The target is an RNA polymerase sigma-70 region 2 domain-containing protein from Victivallales.

Target sequence: MLTNSKRGSSLKYPETSKTLLEKMTGGDEVSWEEFFARYSEIIISLGRLKGLTDTECDDLLQEVMFRFFQNSKTFVFDPGIARFRTYFGRIIHGKIIDILRKRPPVSQPVETLPEDPADADDGPDDILNTALLYEWRALILHDAMELLRKEVEPITYCTFELYMVQEMPIDQVISQLGITKNQVYIARTRCVQKLKRIIAEINAADPTLELPENGI

Starting minibinder sequence: MTERERENLRELARMFKRRARRRKRELREKYAGISIALRLLGSGPRSFVDRIIARWIEDELDADER

Modelled complex:
Amino acid sequence: MLTNSKRGSSLKYPETSKTLLEKMTGGDEVSWEEFFARYSEIIISLGRLKGLTDTECDDLLQEVMFRFFQNSKTFVFDPGIARFRTYFGRIIHGKIIDILRKRPPVSQPVETLPEDPADADDGPDDILNTALLYEWRALILHDAMELLRKEVEPITYCTFELYMVQEMPIDQVISQLGITKNQVYIARTRCVQKLKRIIAEINAADPTLELPENGI
Amino acid sequence: MTERERENLRELARMFKRRARRRKRELREKYAGISIALRLLGSGPRSFVDRIIARWIEDELDADER
């Protein structure tokens, strides 16, 4: 009975999330490229929310990547994704603070820096904690979209892509794909329903995500 | 939810909306003049994801006001 270890979950986290972390602890250079591709935008987004310039965001990205490289031999993979997200957020926050403290005095308004490192705004109300949650949800929803694409026929997904994702006028979707108006609505309904099911399976596998199942 | 938390959510919703619009524009510019269906297979719908995230944040704000 090979199916007895998973309670109704036919959906795994994307293989990249867990397998990538395992490869990184083994020093695999491909794993670091995949880490960069997957997480760099989150790092940049958090930097921008804290007021970093584009150059400072590039520095932030470099420093975060370097910290993970240095720690790769000591990183213990935690199957609880929330612990990795918390650790990830702590590294990013610390590096943002380091960058802000290195600014020349002319470029650092006094009001934007704490006088004492203990006064840094890194508590529960900090925008970084909330932003990391929603950026993580965006990452997972993008993975869900990839699973959707694999679960439907190519014409069904192309219809959904043009109509819902690209917001192409329906008459143009009809003409480009050679389908009927009703077929466009059918494709939309199928894709939305499947995406909601994929989201429900993700939430069942990791309750800390709490992705909304409505609003698609 | 505190007023500070509400303002953080509003800022995030604006950010995801701006990013969705930028990604949609960049995609349209990249594929101008070529059949978009052939070019979009496998490219991923990041603009759509950002729109959905912004909607989820706005739904949370609306629910809290009730």

All structures and binding changes here are computed predictions, and none has been tested in the lab.

## Val49Leu and Trp56Leu

With Val49Leu and Trp56Leu in the binder's second helix, computed binding goes down sharply. In the starting design, our baseline, Val49 sits against the target's Ala138, Leu141 and His142. Trp56 covers target Leu141, Leu211 and Pro212 and hydrogen-bonds to the Asn214 backbone. Leucine lacks both the broad ring and its hydrogen-bond donor, but the mutant cannot be placed reliably, so either substitution could be responsible.

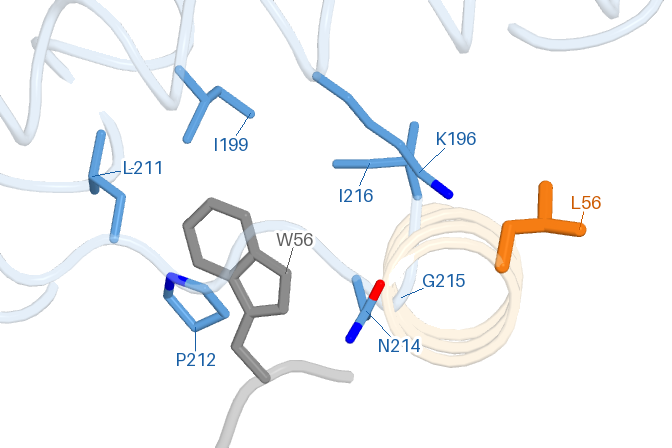
Trp56Leu overlaid on the baseline pose, with the old side chain gray, the new one orange, and target residues including Leu211, Pro212 and Asn214 blue. These views use one predicted model apiece and draw its polar contacts as dashes; a bond that most other predictions lack is treated as absent in the text.

## Leu27His

Leu27His, in the first helix, causes a large fall in computed binding. Leu27 only grazes target Gln166, and the mutant has no dependable binding pose, so the contacts do not explain the loss. Perhaps the leucine supports the binder's own fold.

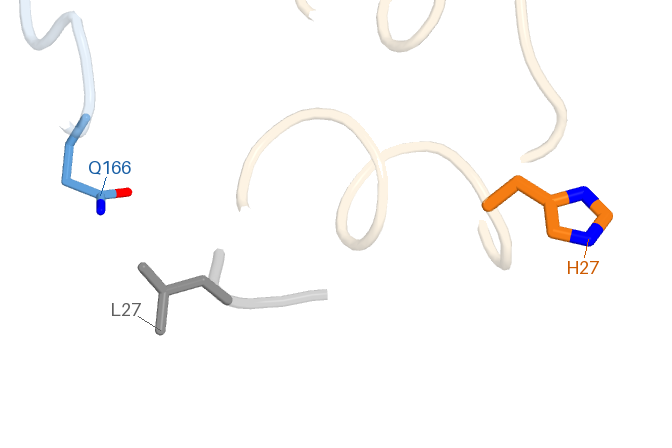
Leu27His overlaid on the baseline pose beside target Gln166.

## Glu11Trp and Arg19Glu

Pairing Glu11Trp with Arg19Glu in the first helix lowers computed binding. Position 11 trades its contact with target Ile127 for one with Leu49, while binder Leu9 loses target Tyr134 and binder Leu12 loses target Leu49. Arg19's salt bridge to target Glu135 also disappears. Putting an acid near another acid is a plausible cost, though the tryptophan may contribute.

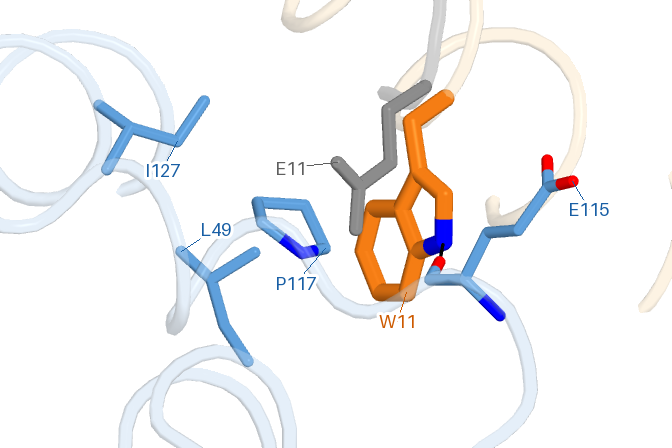
Glu11Trp with target Leu49, Glu115, Pro117 and Ile127.

## Ile53Tyr

Ile53Tyr sends computed binding far down. Ile53, in the second helix, nestles against target Tyr134, Arg137 and Ala138. The mutant yields no trustworthy pose, which suggests that this space cannot take a longer aromatic side chain with a polar tip.

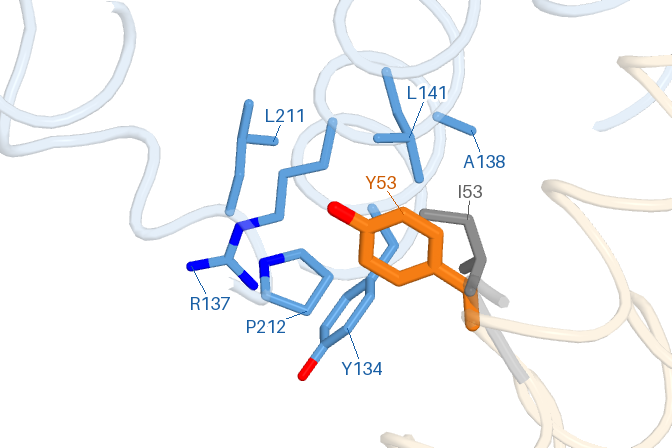
Ile53Tyr among target residues including Tyr134, Arg137 and Ala138.

## Glu11Lys and Ile57Phe

Glu11Lys and Ile57Phe, one in each helix, together bring computed binding down steeply. In the baseline, Glu11 rests on target Ile127 and Ile57 on target Tyr134. A phenyl ring might crowd that tyrosine, but the mutant's placement is uncertain and the lysine's effect cannot be separated out.

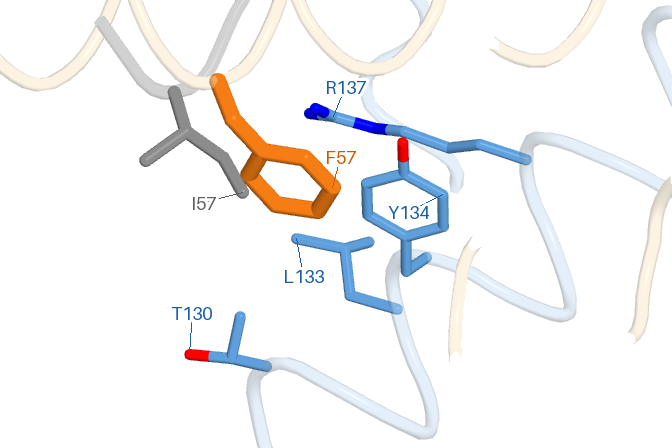
Ile57Phe with target Thr130, Leu133, Tyr134 and Arg137.

## Arg23Tyr and Gly42Glu

With Arg23Tyr in the first helix and Gly42Glu in the connecting loop, computed binding goes up, and this mutant becomes the baseline. Arg23 forms a salt bridge with target Glu41, which Tyr23 merely brushes, and binder Arg46 loses its bridge to the same residue. Gly42 lightly touches target Arg149, whereas Glu42 has no consistent partner. These contacts do not account for the gain, but they show that this design can spare those salt bridges.

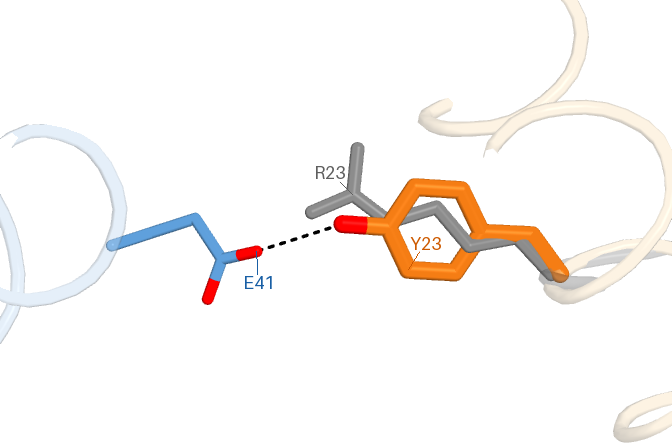
Arg23Tyr beside target Glu41.

## Phe48Trp and Val49Ile

Enlarging neighbors in the second helix through Phe48Trp and Val49Ile reduces computed binding. Trp48 keeps target Met145 and Val165 and reaches Ile216, but gives up Phe160 and Met164. Ile49 has the same partners as the valine. In the first helix, Glu11 and Leu12 both lose target Ile127, and Leu12 exchanges target Leu49 for Tyr134, so the added bulk may shift how the whole binder sits.

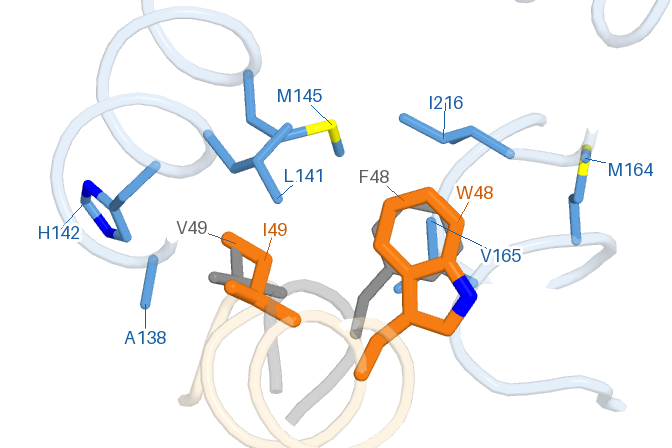
Phe48Trp and Val49Ile with target residues including Leu141, Met145, Val165 and Ile216.

## Glu11Arg and Val49Ile

Combining Glu11Arg with Val49Ile raises computed binding, and both are carried forward. Arg11 retains the contact with target Ile127 and adds a hydrogen bond to the backbone of target Leu49, as suits a long side chain tipped with donors. Binder Ile49 keeps target Ala138, Leu141 and His142 and, with its extra carbon, reaches Met145. Either new contact could contribute.

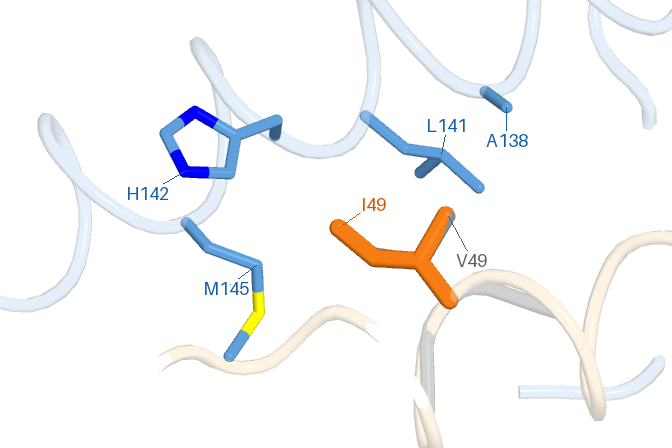
Val49Ile with target Ala138, Leu141, His142 and Met145.

## Leu12Ile and Leu41Asp

Leu12Ile in the first helix and Leu41Asp in the loop move computed binding up, giving a new baseline. Ile12 stays on target Ile127, Thr130 and Ala131 but swaps Leu49 for Tyr134. Leu41 has no stable target partner, and Asp41 only skims target Glu161.

Other contacts adjust too. Binder Met15 gains target Ser45, and binder Arg39 and Glu42 gain hydrogen bonds to target Gln166 and His142, respectively, while binder Leu40, Ser43 and Pro45 shed contacts. The benefit could come from helix packing, the loop or both.

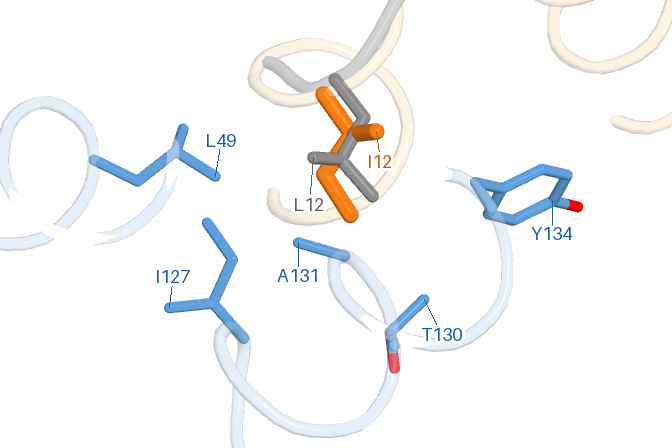
Leu12Ile with target Leu49, Ile127, Thr130, Ala131 and Tyr134.

## Arg4Met

Arg4Met leaves computed binding about level, so the baseline keeps its arginine. Near the start of the first helix, Arg4 lies against target Asp125, while Met4 makes no lasting contact. That peripheral interaction seems to contribute little.

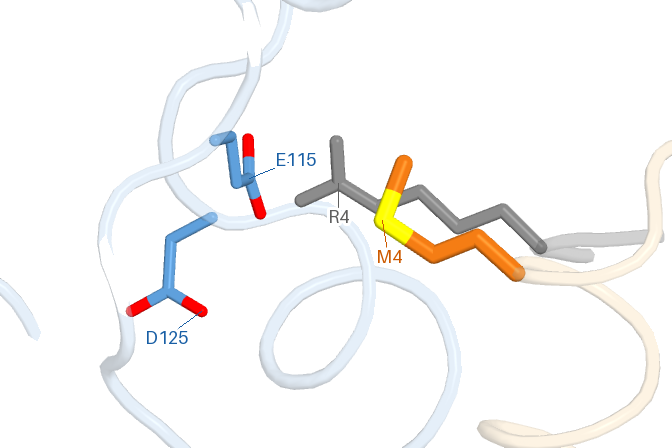
Arg4Met with target Glu115 and Asp125.

## Arg51Glu and Ile57Val

After Arg51Glu and Ile57Val in the second helix, computed binding is essentially unchanged, and neither is kept. Arg51's hydrogen bond to the target Val165 backbone gives way to an acid near target Glu167. Val57 still touches target Tyr134, although binder Leu9 no longer does. Unless the effects cancel, position 51 tolerates charge reversal and position 57 accepts a smaller branched side chain.

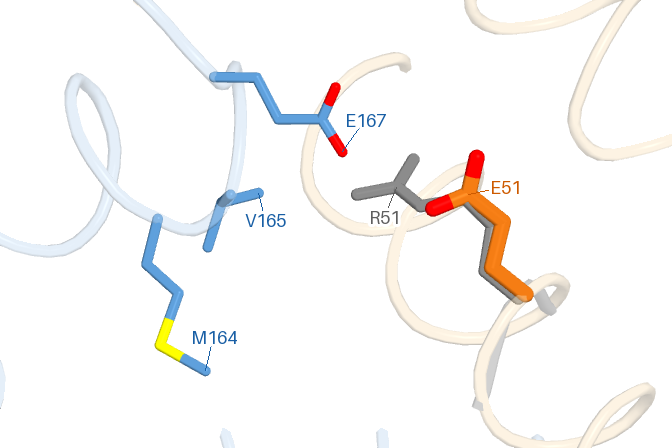
Arg51Glu with target Met164, Val165 and Glu167.

## Arg19Ser

Arg19Ser on its own takes computed binding down. Arg19 hydrogen-bonds to target Ser45 and forms a salt bridge with Glu135, and the short serine holds neither. Binder Tyr23 also leaves target Glu41, and new contacts from binder Arg51 to target Met164 and Glu167 do not compensate. Length and positive charge probably matter at position 19, consistent with the earlier mutant containing Arg19Glu.

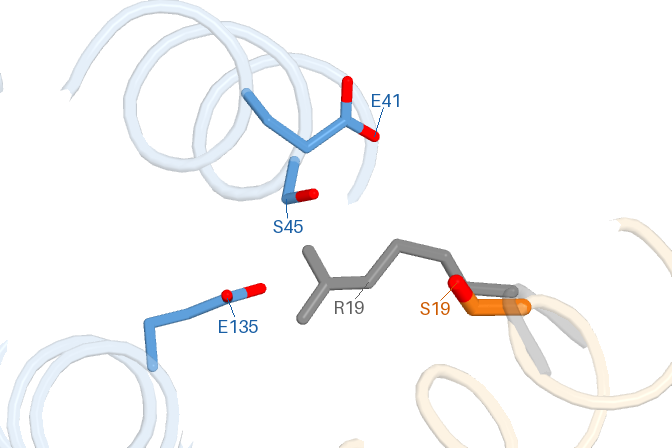
Arg19Ser with target Glu41, Ser45 and Glu135.

## Ile36Val and Arg39Glu

The loop substitutions Ile36Val and Arg39Glu hardly move computed binding, and the baseline stands. Val36 loses the isoleucine's contact with target Leu162, and Glu39 lacks the hydrogen bond from Arg39's backbone to target Gln166. Binder Tyr23 and Leu40 also slip off target Glu41 and Glu161, respectively. These contacts appear dispensable here.

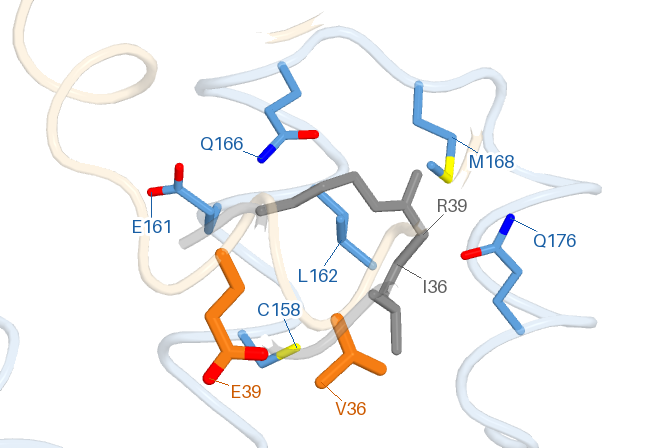
Ile36Val and Arg39Glu with target residues including Glu161, Leu162 and Gln166.

## Phe16Leu and Glu60Asp

Shortening a side chain in each helix with Phe16Leu and Glu60Asp lowers computed binding. Phe16 lies against target Tyr134 and Glu135, but Leu16 holds neither. Glu60 hydrogen-bonds to that same tyrosine, which Asp60 scarcely reaches. Binder Ile52 gains target Ile216, while loop contacts with target Gln166 and Glu161 fade. Both substitutions loosen the grip on target Tyr134, a likely cause of the drop.

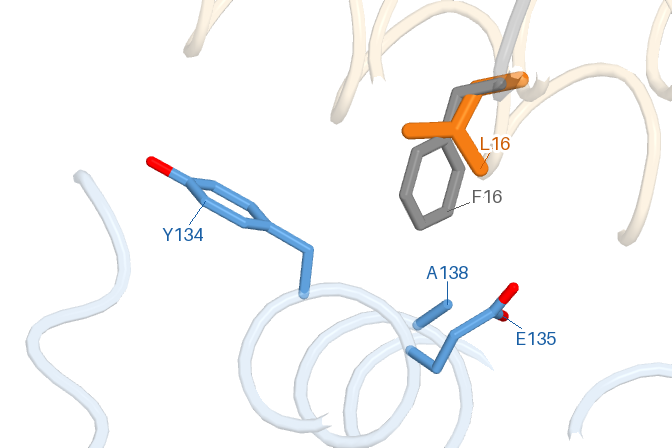
Phe16Leu with target Tyr134, Glu135 and Ala138.

## Phe48Trp

Phe48Trp, now made alone, increases computed binding and joins the baseline. The larger ring keeps target Met145, Met164 and Val165, leaves Phe160, and adds Leu195 and Ile216, apparently filling this hydrophobic pocket more fully. The backbones of binder Glu42 and Gly44 gain hydrogen bonds to target His142 and Gln166, respectively, and binder Pro45 meets target Met145. Binder Lys24, Leu27 and Arg39 give up contacts around target Gln166 and Glu167.

The earlier mutant with Trp48 and Ile49 differs from this one only at positions 11, 12 and 41, so the tryptophan's value seems to depend on the rest of the binder.

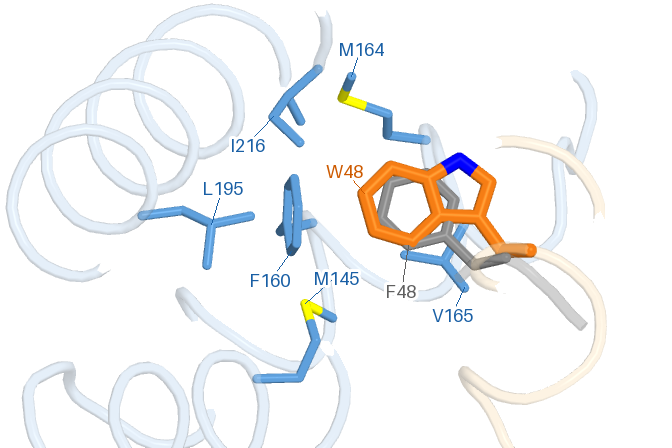
Phe48Trp with target Met145, Phe160, Met164, Val165, Leu195 and Ile216.

## Arg4Asn and Phe16Asp

With Arg4Asn and Phe16Asp in the first helix, computed binding plunges. In the baseline, Arg4 forms a salt bridge with target Asp125 and Phe16 covers target Tyr134 and Glu135, while the mutant has no reliable pose. Given the neutral Arg4Met result, replacing a ring with an acid beside target Glu135 is the likelier cause, though it is not isolated.

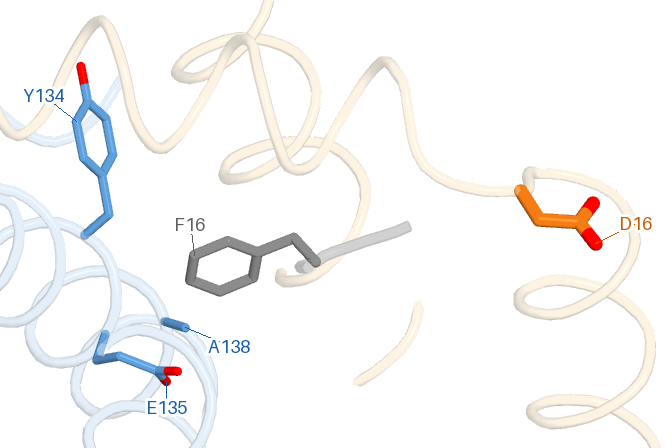
Phe16Asp overlaid on the baseline pose with target Tyr134, Glu135 and Ala138.

## What the predictions favor

The best design carries Glu11Arg, Leu12Ile, Arg23Tyr, Leu41Asp, Gly42Glu, Phe48Trp and Val49Ile. Its computed binding is far above the starting design's, and its interface is modeled with confidence.

Final sequence: MTERERENLRRIARMFKRRARRYKRELREKYAGISIALRLDESGPRSWIDRIIARWIEDELDADER

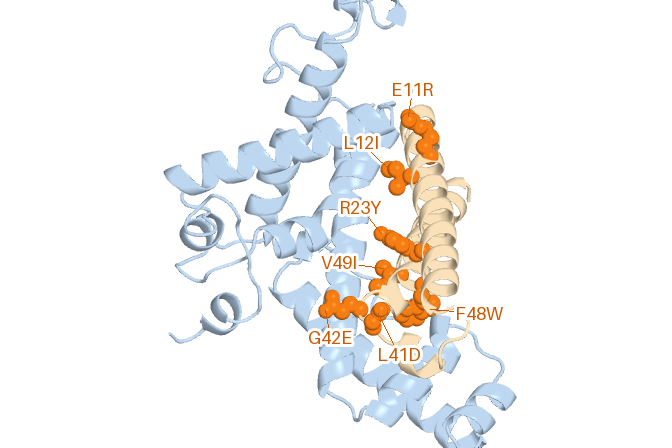
The final complex, with the target pale blue, the binder pale orange, and side chains that differ from the start as orange spheres.

The predictions favor close hydrophobic packing from both binder helices. Around target Tyr134, that means an aromatic Phe16 and branched aliphatic side chains at 12, 53 and 57, with Glu60 long enough to hydrogen-bond. Further along, binder Ile49 sits on target Ala138 and Leu141, Trp48 fills the pocket by target Met145 when the surrounding design allows, and Trp56 covers target Leu211 and Pro212. The favored polar contacts are binder Arg19 with target Ser45 and Glu135, and probably Arg11 with the target Leu49 backbone.

Binder positions 4, 36, 39 and 51 look more forgiving. The models argue against tyrosine at 53, histidine at 27 and a short, uncharged residue at 19. Less certainly, because the evidence comes from paired substitutions, they also disfavor acids at 16 or 19, a ring at 57, and removing the rings at 16 or 56.